Researcher: The target is carboxymuconolactone decarboxylase from Amycolatopsis, with this sequence: MSHITVDPTKPGIIGLFAFRPETAKPLGELVETLLRGPSSLTTGERELIGAVVSQENDCRFCAEAHGAFSAAQIEGGAETVAAAKEDIASAPISDKLRALLKIALATRESGHSVTGALVENAKAAGASEADIHDTVLIASLFSLFNRYVDGLATDAPDQPEWYAGAAQALVAGGYGAISGAAQAQAA

The starting binder is: NEYTEEEIEEILEEVREETEEAFENGDAEKLKELVQETFFFWYESGSEDAYEAFQEVIDKLKEALAQ

This is the structural model for those sequences.
């Protein structure tokens, strides 16, 4: 049961965005820009970063949702996502993405945990400075979402079909097709 | 939150009509709203017909964005 009154048909972050549209709007614009805008990282890879951070923070809603979003868009699909959530060292992903996931998990723990060595290893694996920037920002943004969603005790759907359906909507129309946050800017 | 089969069919017919109108008008933003509304209706109702409608609206959105 959520700590605040939210629309019971709108689980997780979606109910929180409906509760306060004026904060939902900038958050929705940021997530759309960062996760779906132009990048040398694919949309599936960026969702994997969010899913792995959320898994480590024990945020079930975010880990399931962004895991499904990644699975719909990344090479290897659901098997790759499951492997990365379990152990990034052995997951069937590129050396570049693996090095960035190490930076993401370090960021999740503390900004001070991102060492020069982690950065140099990511560059050696082919990551640009833009890739490193975006990885740190994604890890930080998802830690924000994880605390927000869990801090207010929002509902997480139990049916895998919910997360698969949300992924279909996300792939087809971006975050605006699964929440009204990005669309609220015209008010 | 309980829906009769008749109520479900009425809601889904309205969704289909709005979807066709939005598609004919090239209104991708309206189609995104319809994807969202139909998805949450499926979640609320548990209706297999609502899930099929959700899939149909997604297909129309994809088609509209491809144009």
């Amino acid at each position: 049961m959520s700590h605040i009154t939210v629309d019971p048909t709108k689980p997780g972050i979606i109910g929180l965005f409906a509760f306060r549209p004026e904060t939902a709007k900038p958050l929705g614009e940021l997530v759309e820009t960062l996760l779906r805008g132009p990048s040398s990282l694919t949309t599936g890879e960026r969702e994997l970063i969010g899913a792995v951070v959320s898994q480590e923070n024990d945020c079930r809603f975010c880990a399931e949702a962004h895991g499904a979003f990644s699975a719909a868009q990344i090479e290897g699909g659901a098997e790759t996502v499951a492997a990365a959530k379990e152990d990034i060292a052995s997951a069937p992903i590129s050396d570049k993405l693996r090095a960035l996931l190490k930076i993401a998990l370090a960021t999740r723990e503390s900004g001070h945990s991102v060492t020069g060595a982690l950065v140099e290893n990511a560059k050696a694996a082919g990551a640009s400075e833009a890739d490193i920037h975006d990885t740190v920002l994604i890890a930080s943004l998802f830690s924000l979402f994880n605390r927000y969603v869990d801090g207010l005790a929002t509902d997480a759907p139990d049916q895998p079909e919910w997360y698969a359906g949300a992924a279909q909507a996300l792939v087809a129309g971006g975050y605006g097709a699964i929440s009204g946050a990005a669309q609220a800017q015209a008010a | 939150n309980e829906y009769t089969e008749e109520e479900i069919e009425e809601i889904l017919e309205e969704v289909r009509e709005e979807t066709e109108e939005a598609f004919e008008n090239g209104d991708a933003e309206k189609l995104k709203e319809l994807v969202q509304e139909t998805f949450f209706f499926w979640y609320e109702s548990g209706s297999e017909d609502a899930y099929e409608a959700f899939q149909e609206v997604i297909d129309k959105l994809k088609e509209a964005l491809a144009q």

Modeller: All the structures and outcomes we discuss are computed predictions, not measurements.

Researcher: The first design has L61A, in the binder's third helix, where the leucine rests against target A172. How does it fare?

Modeller: Predicted affinity is far lower, and the starting design remains the running best. The variant has no reliable placement on the target. Alanine is probably too short to replace the leucine's hydrophobic packing, against the target or within the binder.

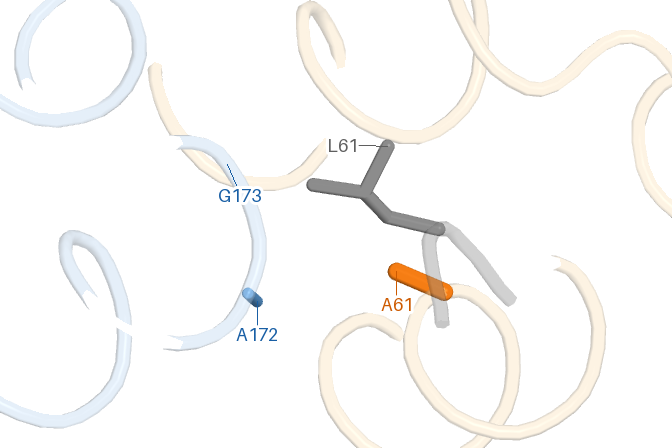
Binder mutation L61A beside target A172 and G173, with the old side chain gray, the new one orange and target residues blue. Dashes in these pictures mark polar contacts in a single prediction; the text follows the consensus of the predictions, so the two can differ.

Researcher: What about E44F, in the binder's second helix? The glutamate lies against T9, in a target loop.

Modeller: The prediction is essentially unchanged, so the mutation is not kept. The ring touches target P8 as well as T9, and binder Q36 picks up contacts with target G176 and A177. Extra contact here apparently adds little.

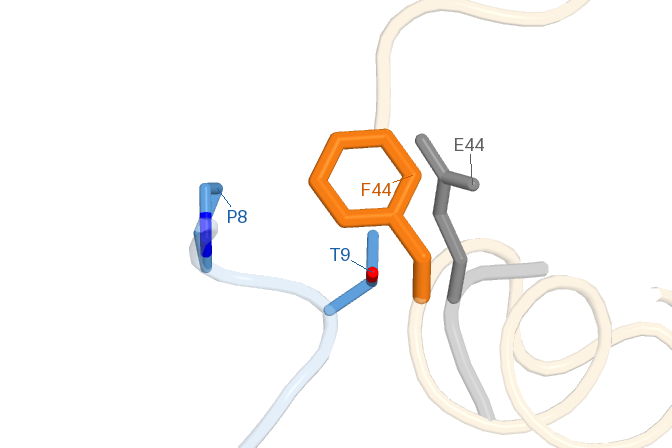
Binder mutation E44F with target P8 and T9.

Researcher: Binder I58, in the third helix, packs against target Q168. What does I58M do?

Modeller: It comes out far behind the running best in the prediction, with no dependable bound arrangement. Methionine is also hydrophobic, so its longer reach may be the difficulty, but there are no contacts to check that against.

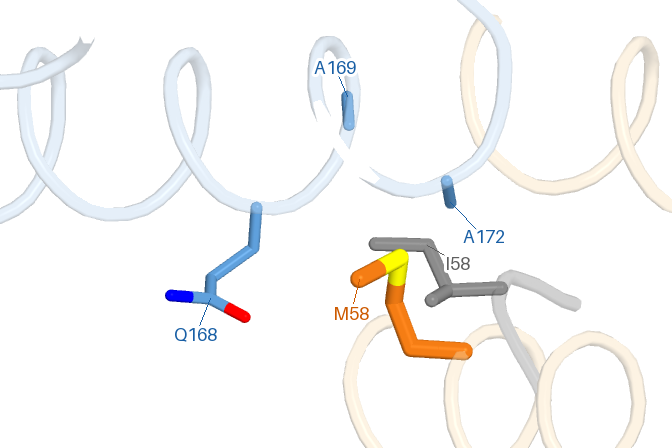
Binder mutation I58M near target Q168, A169 and A172.

Researcher: And F40L, in the second helix? The phenylalanine sits against target I14 and W162.

Modeller: The modelled interface improves greatly, and this design becomes the running best. Leucine keeps I14 and exchanges W162 for target K10. Nearby, binder V35 reaches target A177, and binder Q36 forms hydrogen bonds with the target backbone at A177 and I178, giving up S179 and G180. Binder W42 also loses target W162. The smaller side chain may let the helix settle more comfortably against the target.

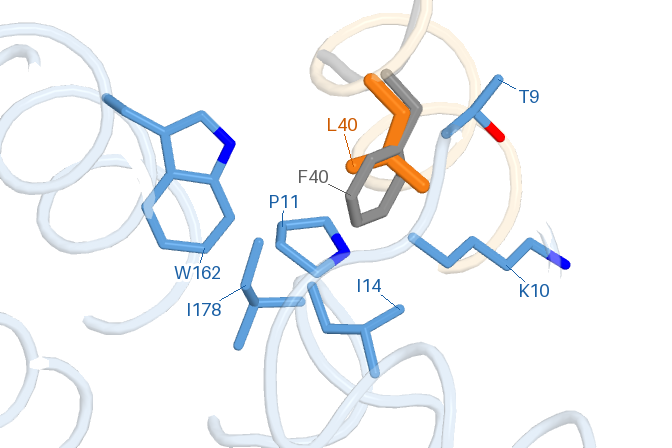
Binder mutation F40L among target K10, I14, W162 and I178.

Researcher: With L40 in place, what happens with E44Q? The binder's glutamate still touches target T9.

Modeller: Predicted affinity stays about level, and the running best stands. Glutamine makes the same contact, which suggests that the negative charge matters little here.

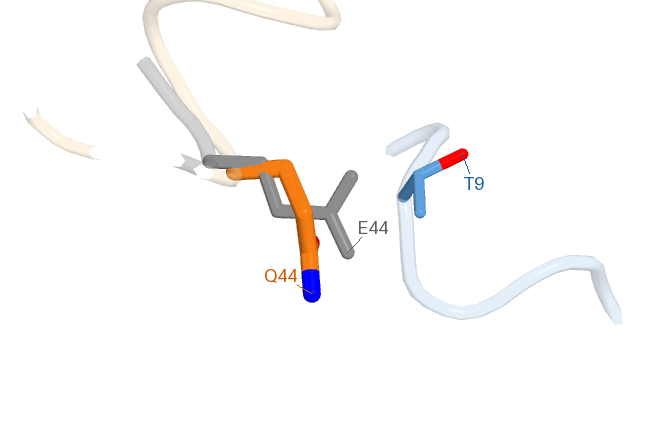
Binder mutation E44Q next to target T9.

Researcher: Binder K32, in the second helix, lies along target G173, G176 and A177. How does K32S compare?

Modeller: It comes out behind in the prediction and is dropped. Serine retains only A177, and binder F39 loses touch with target I178. Glycines leave the target's backbone exposed, and lysine's long carbon chain can probably cover that surface in a way serine cannot.

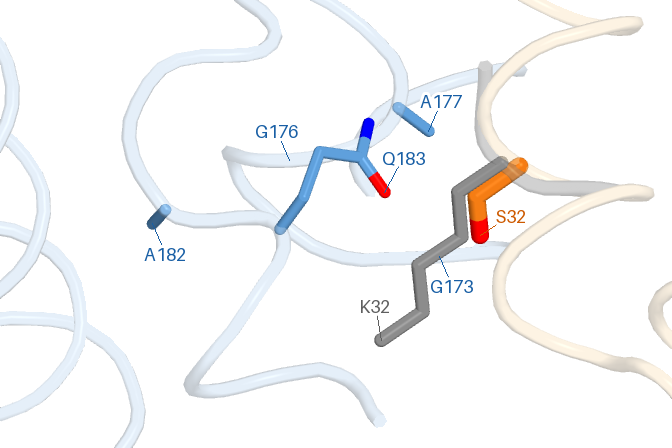
Binder mutation K32S facing target G173, G176 and A177.

Researcher: The next design combines F54Q and L61R in the third helix. The phenylalanine covers target G165, Q168 and A169, and the leucine meets target A172.

Modeller: The modelled interface deteriorates sharply, so neither is kept. No convincing pose emerges. Both mutations put polar groups against a largely nonpolar face of the target helix, a plausible cause, though this design cannot separate their effects.

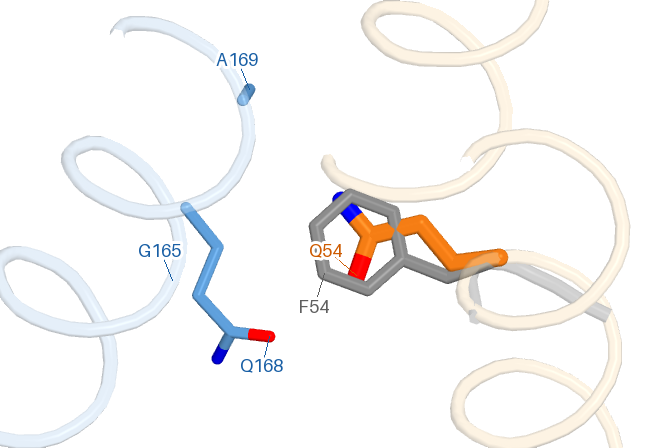
Binder mutation F54Q, laid onto the earlier design's pose, with target G165, Q168 and A169.

Researcher: What about F39M? That ring, in the binder's second helix, contacts target W162, G165, A166 and I178.

Modeller: The design is roughly tied with the running best in the prediction and does not replace it. Methionine keeps those contacts except G165, while binder W42, Y43 and I58 gain target W162, T9 and A169, respectively. A flexible hydrophobic chain seems able to stand in for the ring.

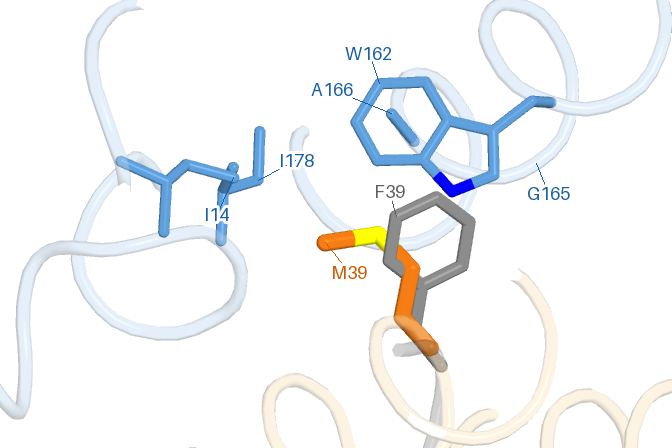
Binder mutation F39M among target W162, G165, A166 and I178.

Researcher: Back at binder I58, which leans on target Q168, what does I58A do?

Modeller: Predicted affinity hardly moves, and I58 stays. Alanine only grazes target A172. Elsewhere, small shifts include a hydrogen bond from binder Y51 to target Q168, and target G173 meeting binder L61 instead of K32. The isoleucine's bulk appears dispensable, so lost packing is unlikely to explain the methionine result.

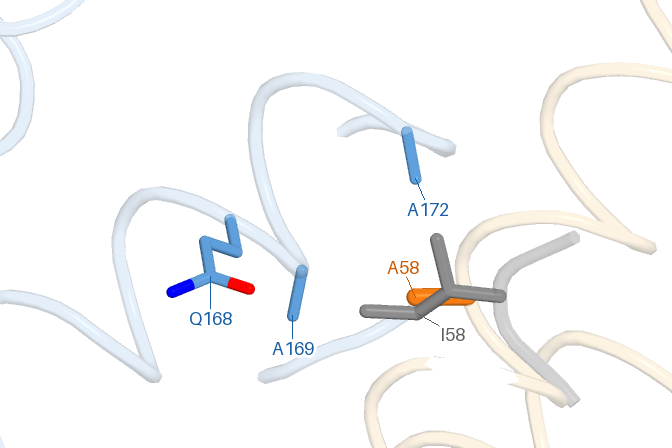
Binder mutation I58A near target Q168, A169 and A172.

Researcher: And E44Q together with I58V? The original residues touch target T9 and Q168, respectively.

Modeller: The modelled interface is about as good as before, so the running best is unchanged. Binder Q44 adds a hydrogen bond to T9, while V58 just brushes target Q168 and A172. Binder Y51 replaces Q55 as the hydrogen-bond partner of Q168, and binder Q36 loses its bond to target A177. These exchanges seem to balance out.

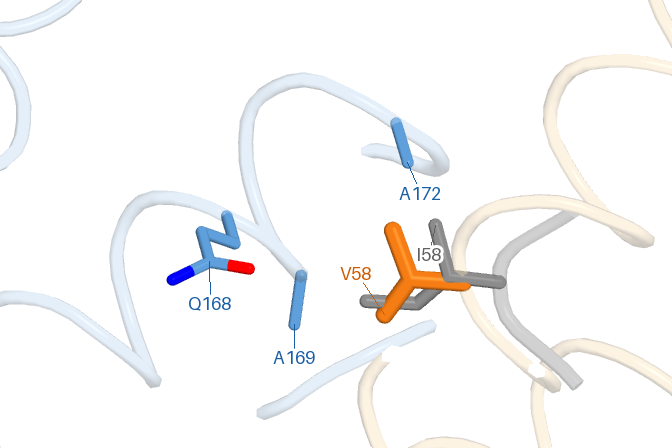
Binder mutation I58V near target Q168, A169 and A172.

Researcher: Now take E29D with I58L. Binder E29, in the second helix, only skims target Q183, and I58 rests on target Q168.

Modeller: This pair comes out about even in the prediction and is not carried forward. Aspartate has no consistent contact with the target, while leucine packs against Q168 and A169. Position 29 probably has little to lose, and position 58 seems to accept various aliphatic side chains shorter than methionine.

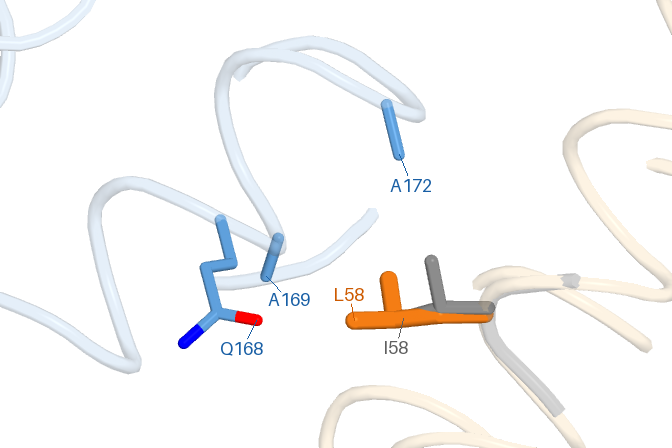
Binder mutation I58L against target Q168, A169 and A172.

Researcher: What of F39Y with L40M? Binder F39 sits on target W162, G165, A166 and I178, and L40 on target K10 and I14.

Modeller: Predicted affinity is much lower, and both are discarded. Tyrosine hydrogen-bonds to the target backbone at W162 and A166 but loses I178, while methionine keeps the leucine's partners. Binder V35 loses target A177, and binder Q36 loses its bonds to A177 and I178. Fitting in the hydroxyl may disturb this region, though either mutation could be responsible.

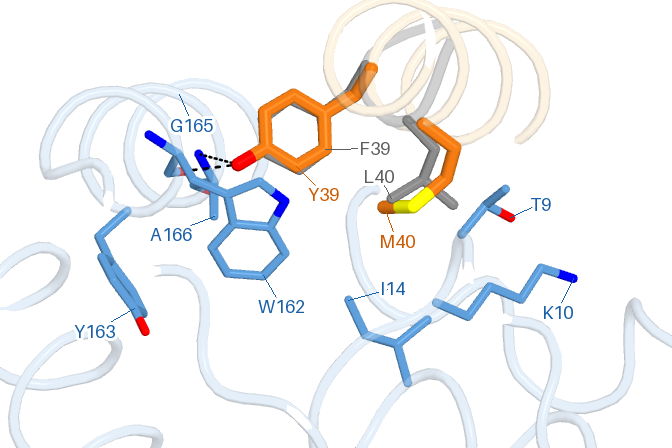
Binder mutations F39Y and L40M with target K10, I14, W162, G165 and A166.

Researcher: Another design pairs Q36L with F39D. Binder Q36 packs against target I178 and hydrogen-bonds to the backbone there and at A177, while F39 occupies the patch around target W162 and A166.

Modeller: It falls far behind in the prediction, leaving the running best as it is. Its position on the target is unresolved. Burying aspartate's charge in a hydrophobic patch is a likely cost, but the pair cannot tell us what Q36L does alone.

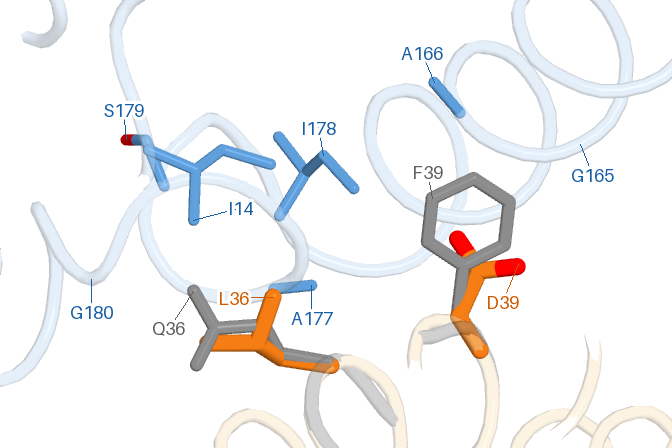
Binder mutations Q36L and F39D, laid onto the earlier design's pose, near target G165, A166, A177 and I178.

Researcher: How about V35M with F39M? Binder V35 touches target A169 and A177, a helical turn from F39 and its contacts with target W162, G165, A166 and I178.

Modeller: The modelled interface deteriorates badly, so this pair is dropped. Binder M35 keeps both alanine contacts, M39 again lacks G165, and Q36 loses its backbone bond to target A177. Since F39M alone is neutral, suspicion falls on V35M or the combination. The longer chain may crowd a space that suits valine.

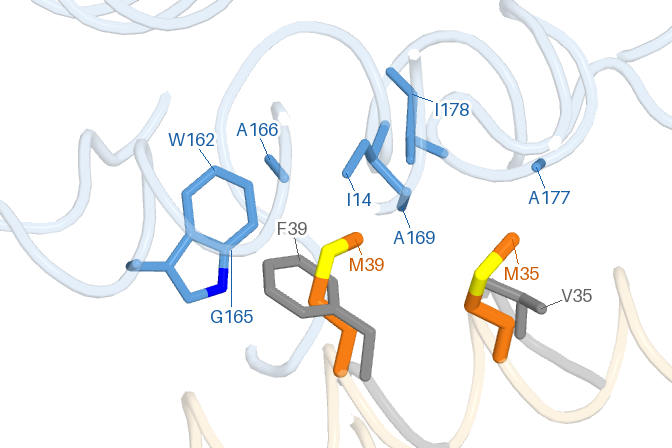
Binder mutations V35M and F39M with target W162, A166, A169, A177 and I178.

Researcher: Returning to binder L61 and its contact with target A172, what does L61N do?

Modeller: Predicted affinity drops a long way, and the leucine stays. Asparagine scarcely reaches A172. Binder K32 and V35 lose target A177, and binder Q36 touches it without the former hydrogen bond. Taken with L61A, this suggests that the position needs both size and hydrophobic character.

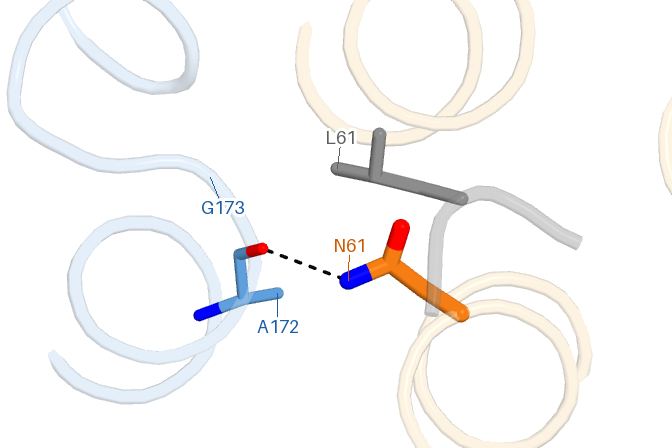
Binder mutation L61N beside target A172 and G173.

Researcher: And F54Q by itself, replacing the binder ring that lies over target G165, Q168 and A169?

Modeller: It ends up well behind the running best in the prediction, with no trustworthy pose. This mutation is therefore damaging even without L61R. The target's glycine and alanine probably offer a shallow surface that a flat ring covers better than a polar amide.

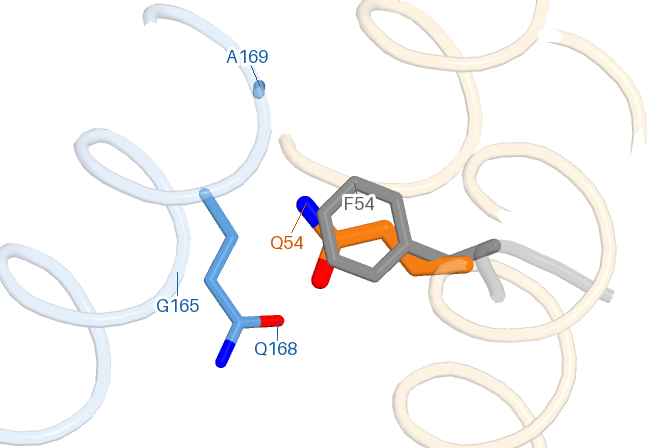
Binder mutation F54Q against target G165, Q168 and A169.

Researcher: What happens with Q36L and Q55M? Binder Q36 has its backbone bonds to target A177 and I178, and Q55, in the third helix, hydrogen-bonds to target Q168.

Modeller: Predicted affinity is higher, and this design becomes the running best. Those hydrogen bonds disappear, with leucine packing against I178 and methionine against Q168. Binder W42 regains target W162, while V35 loses target A177. Hydrophobic packing may be worth more here than bonds that compete with water, although neither mutation can be credited separately. The result also points to F39D as the problem in the earlier pair.

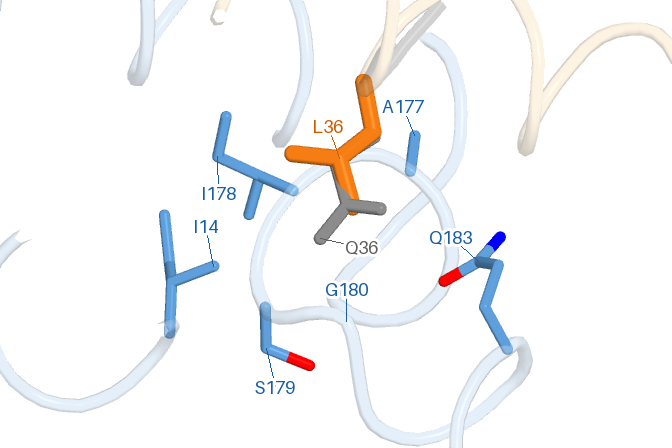
Binder mutation Q36L near target A177, I178, S179 and G180.

Researcher: On that design, what does F39R do? The phenylalanine still contacts target W162, G165, A166 and I178.

Modeller: The modelled interface deteriorates, so F39 is retained. Arginine still lies against W162, G165 and A166, and hydrogen-bonds to the backbone of I178. However, binder L40, W42 and Y43 lose target K10, W162 and P11, respectively. Its carbon chain may partly substitute for the ring, while accommodating the charged tip loosens the neighbouring packing.

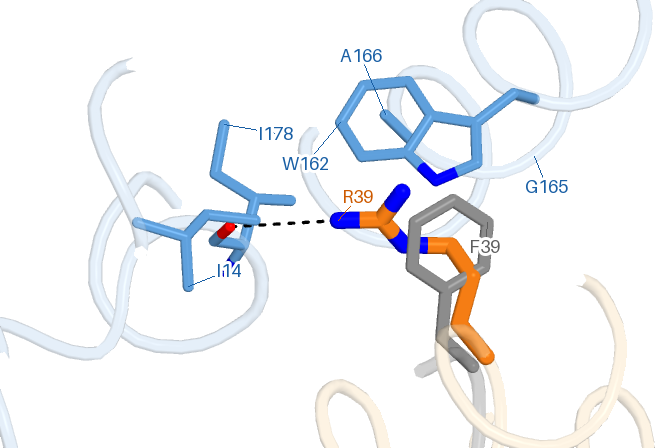
Binder mutation F39R among target W162, G165, A166 and I178.

Researcher: Which design is best overall?

Modeller: The one carrying Q36L, F40L and Q55M, which has a confidently modelled interface and comes out far ahead of the start in the prediction. Its sequence is: NEYTEEEIEEILEEVREETEEAFENGDAEKLKELVLETFLFWYESGSEDAYEAFMEVIDKLKEALAQ

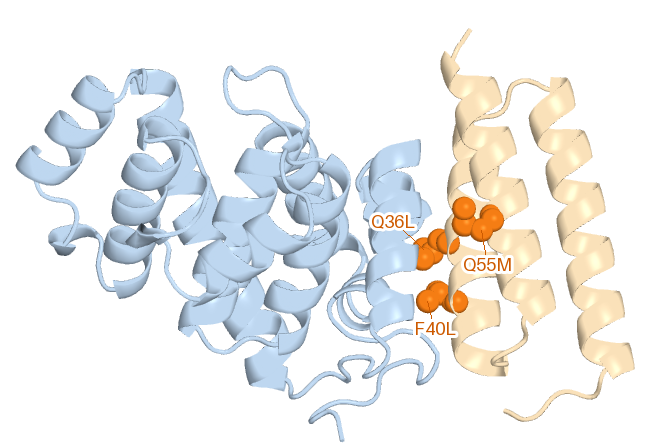
The whole final complex, with the target pale blue, the binder pale orange and the side chains that differ from the start as orange spheres.

Researcher: So what does this target want from a binder?

Modeller: The predictions favor hydrophobic cover along the target helix from W162 to A172. On the binder, that means phenylalanine or methionine at 39, phenylalanine at 54 over target G165 and A169, and leucine at 61 against target A172. They favor leucine over phenylalanine at 40, beside target K10 and I14, and the long lysine at 32 across target G173, G176 and A177. Leucine at 36 and methionine at 55 are favored as a pair, against target I178 and Q168.

Binder W42, Y43 and Y51 also contact the target, but no mutation tests them. Position 44 is permissive, and 58 accepts alanine, valine, leucine or isoleucine. The predictions argue against polar or charged side chains at 39, 54 and 61, shortening 32 or 61, and methionine at 58 or at 35 and 39 together. They generally favor well-fitted nonpolar packing over additional hydrogen bonds.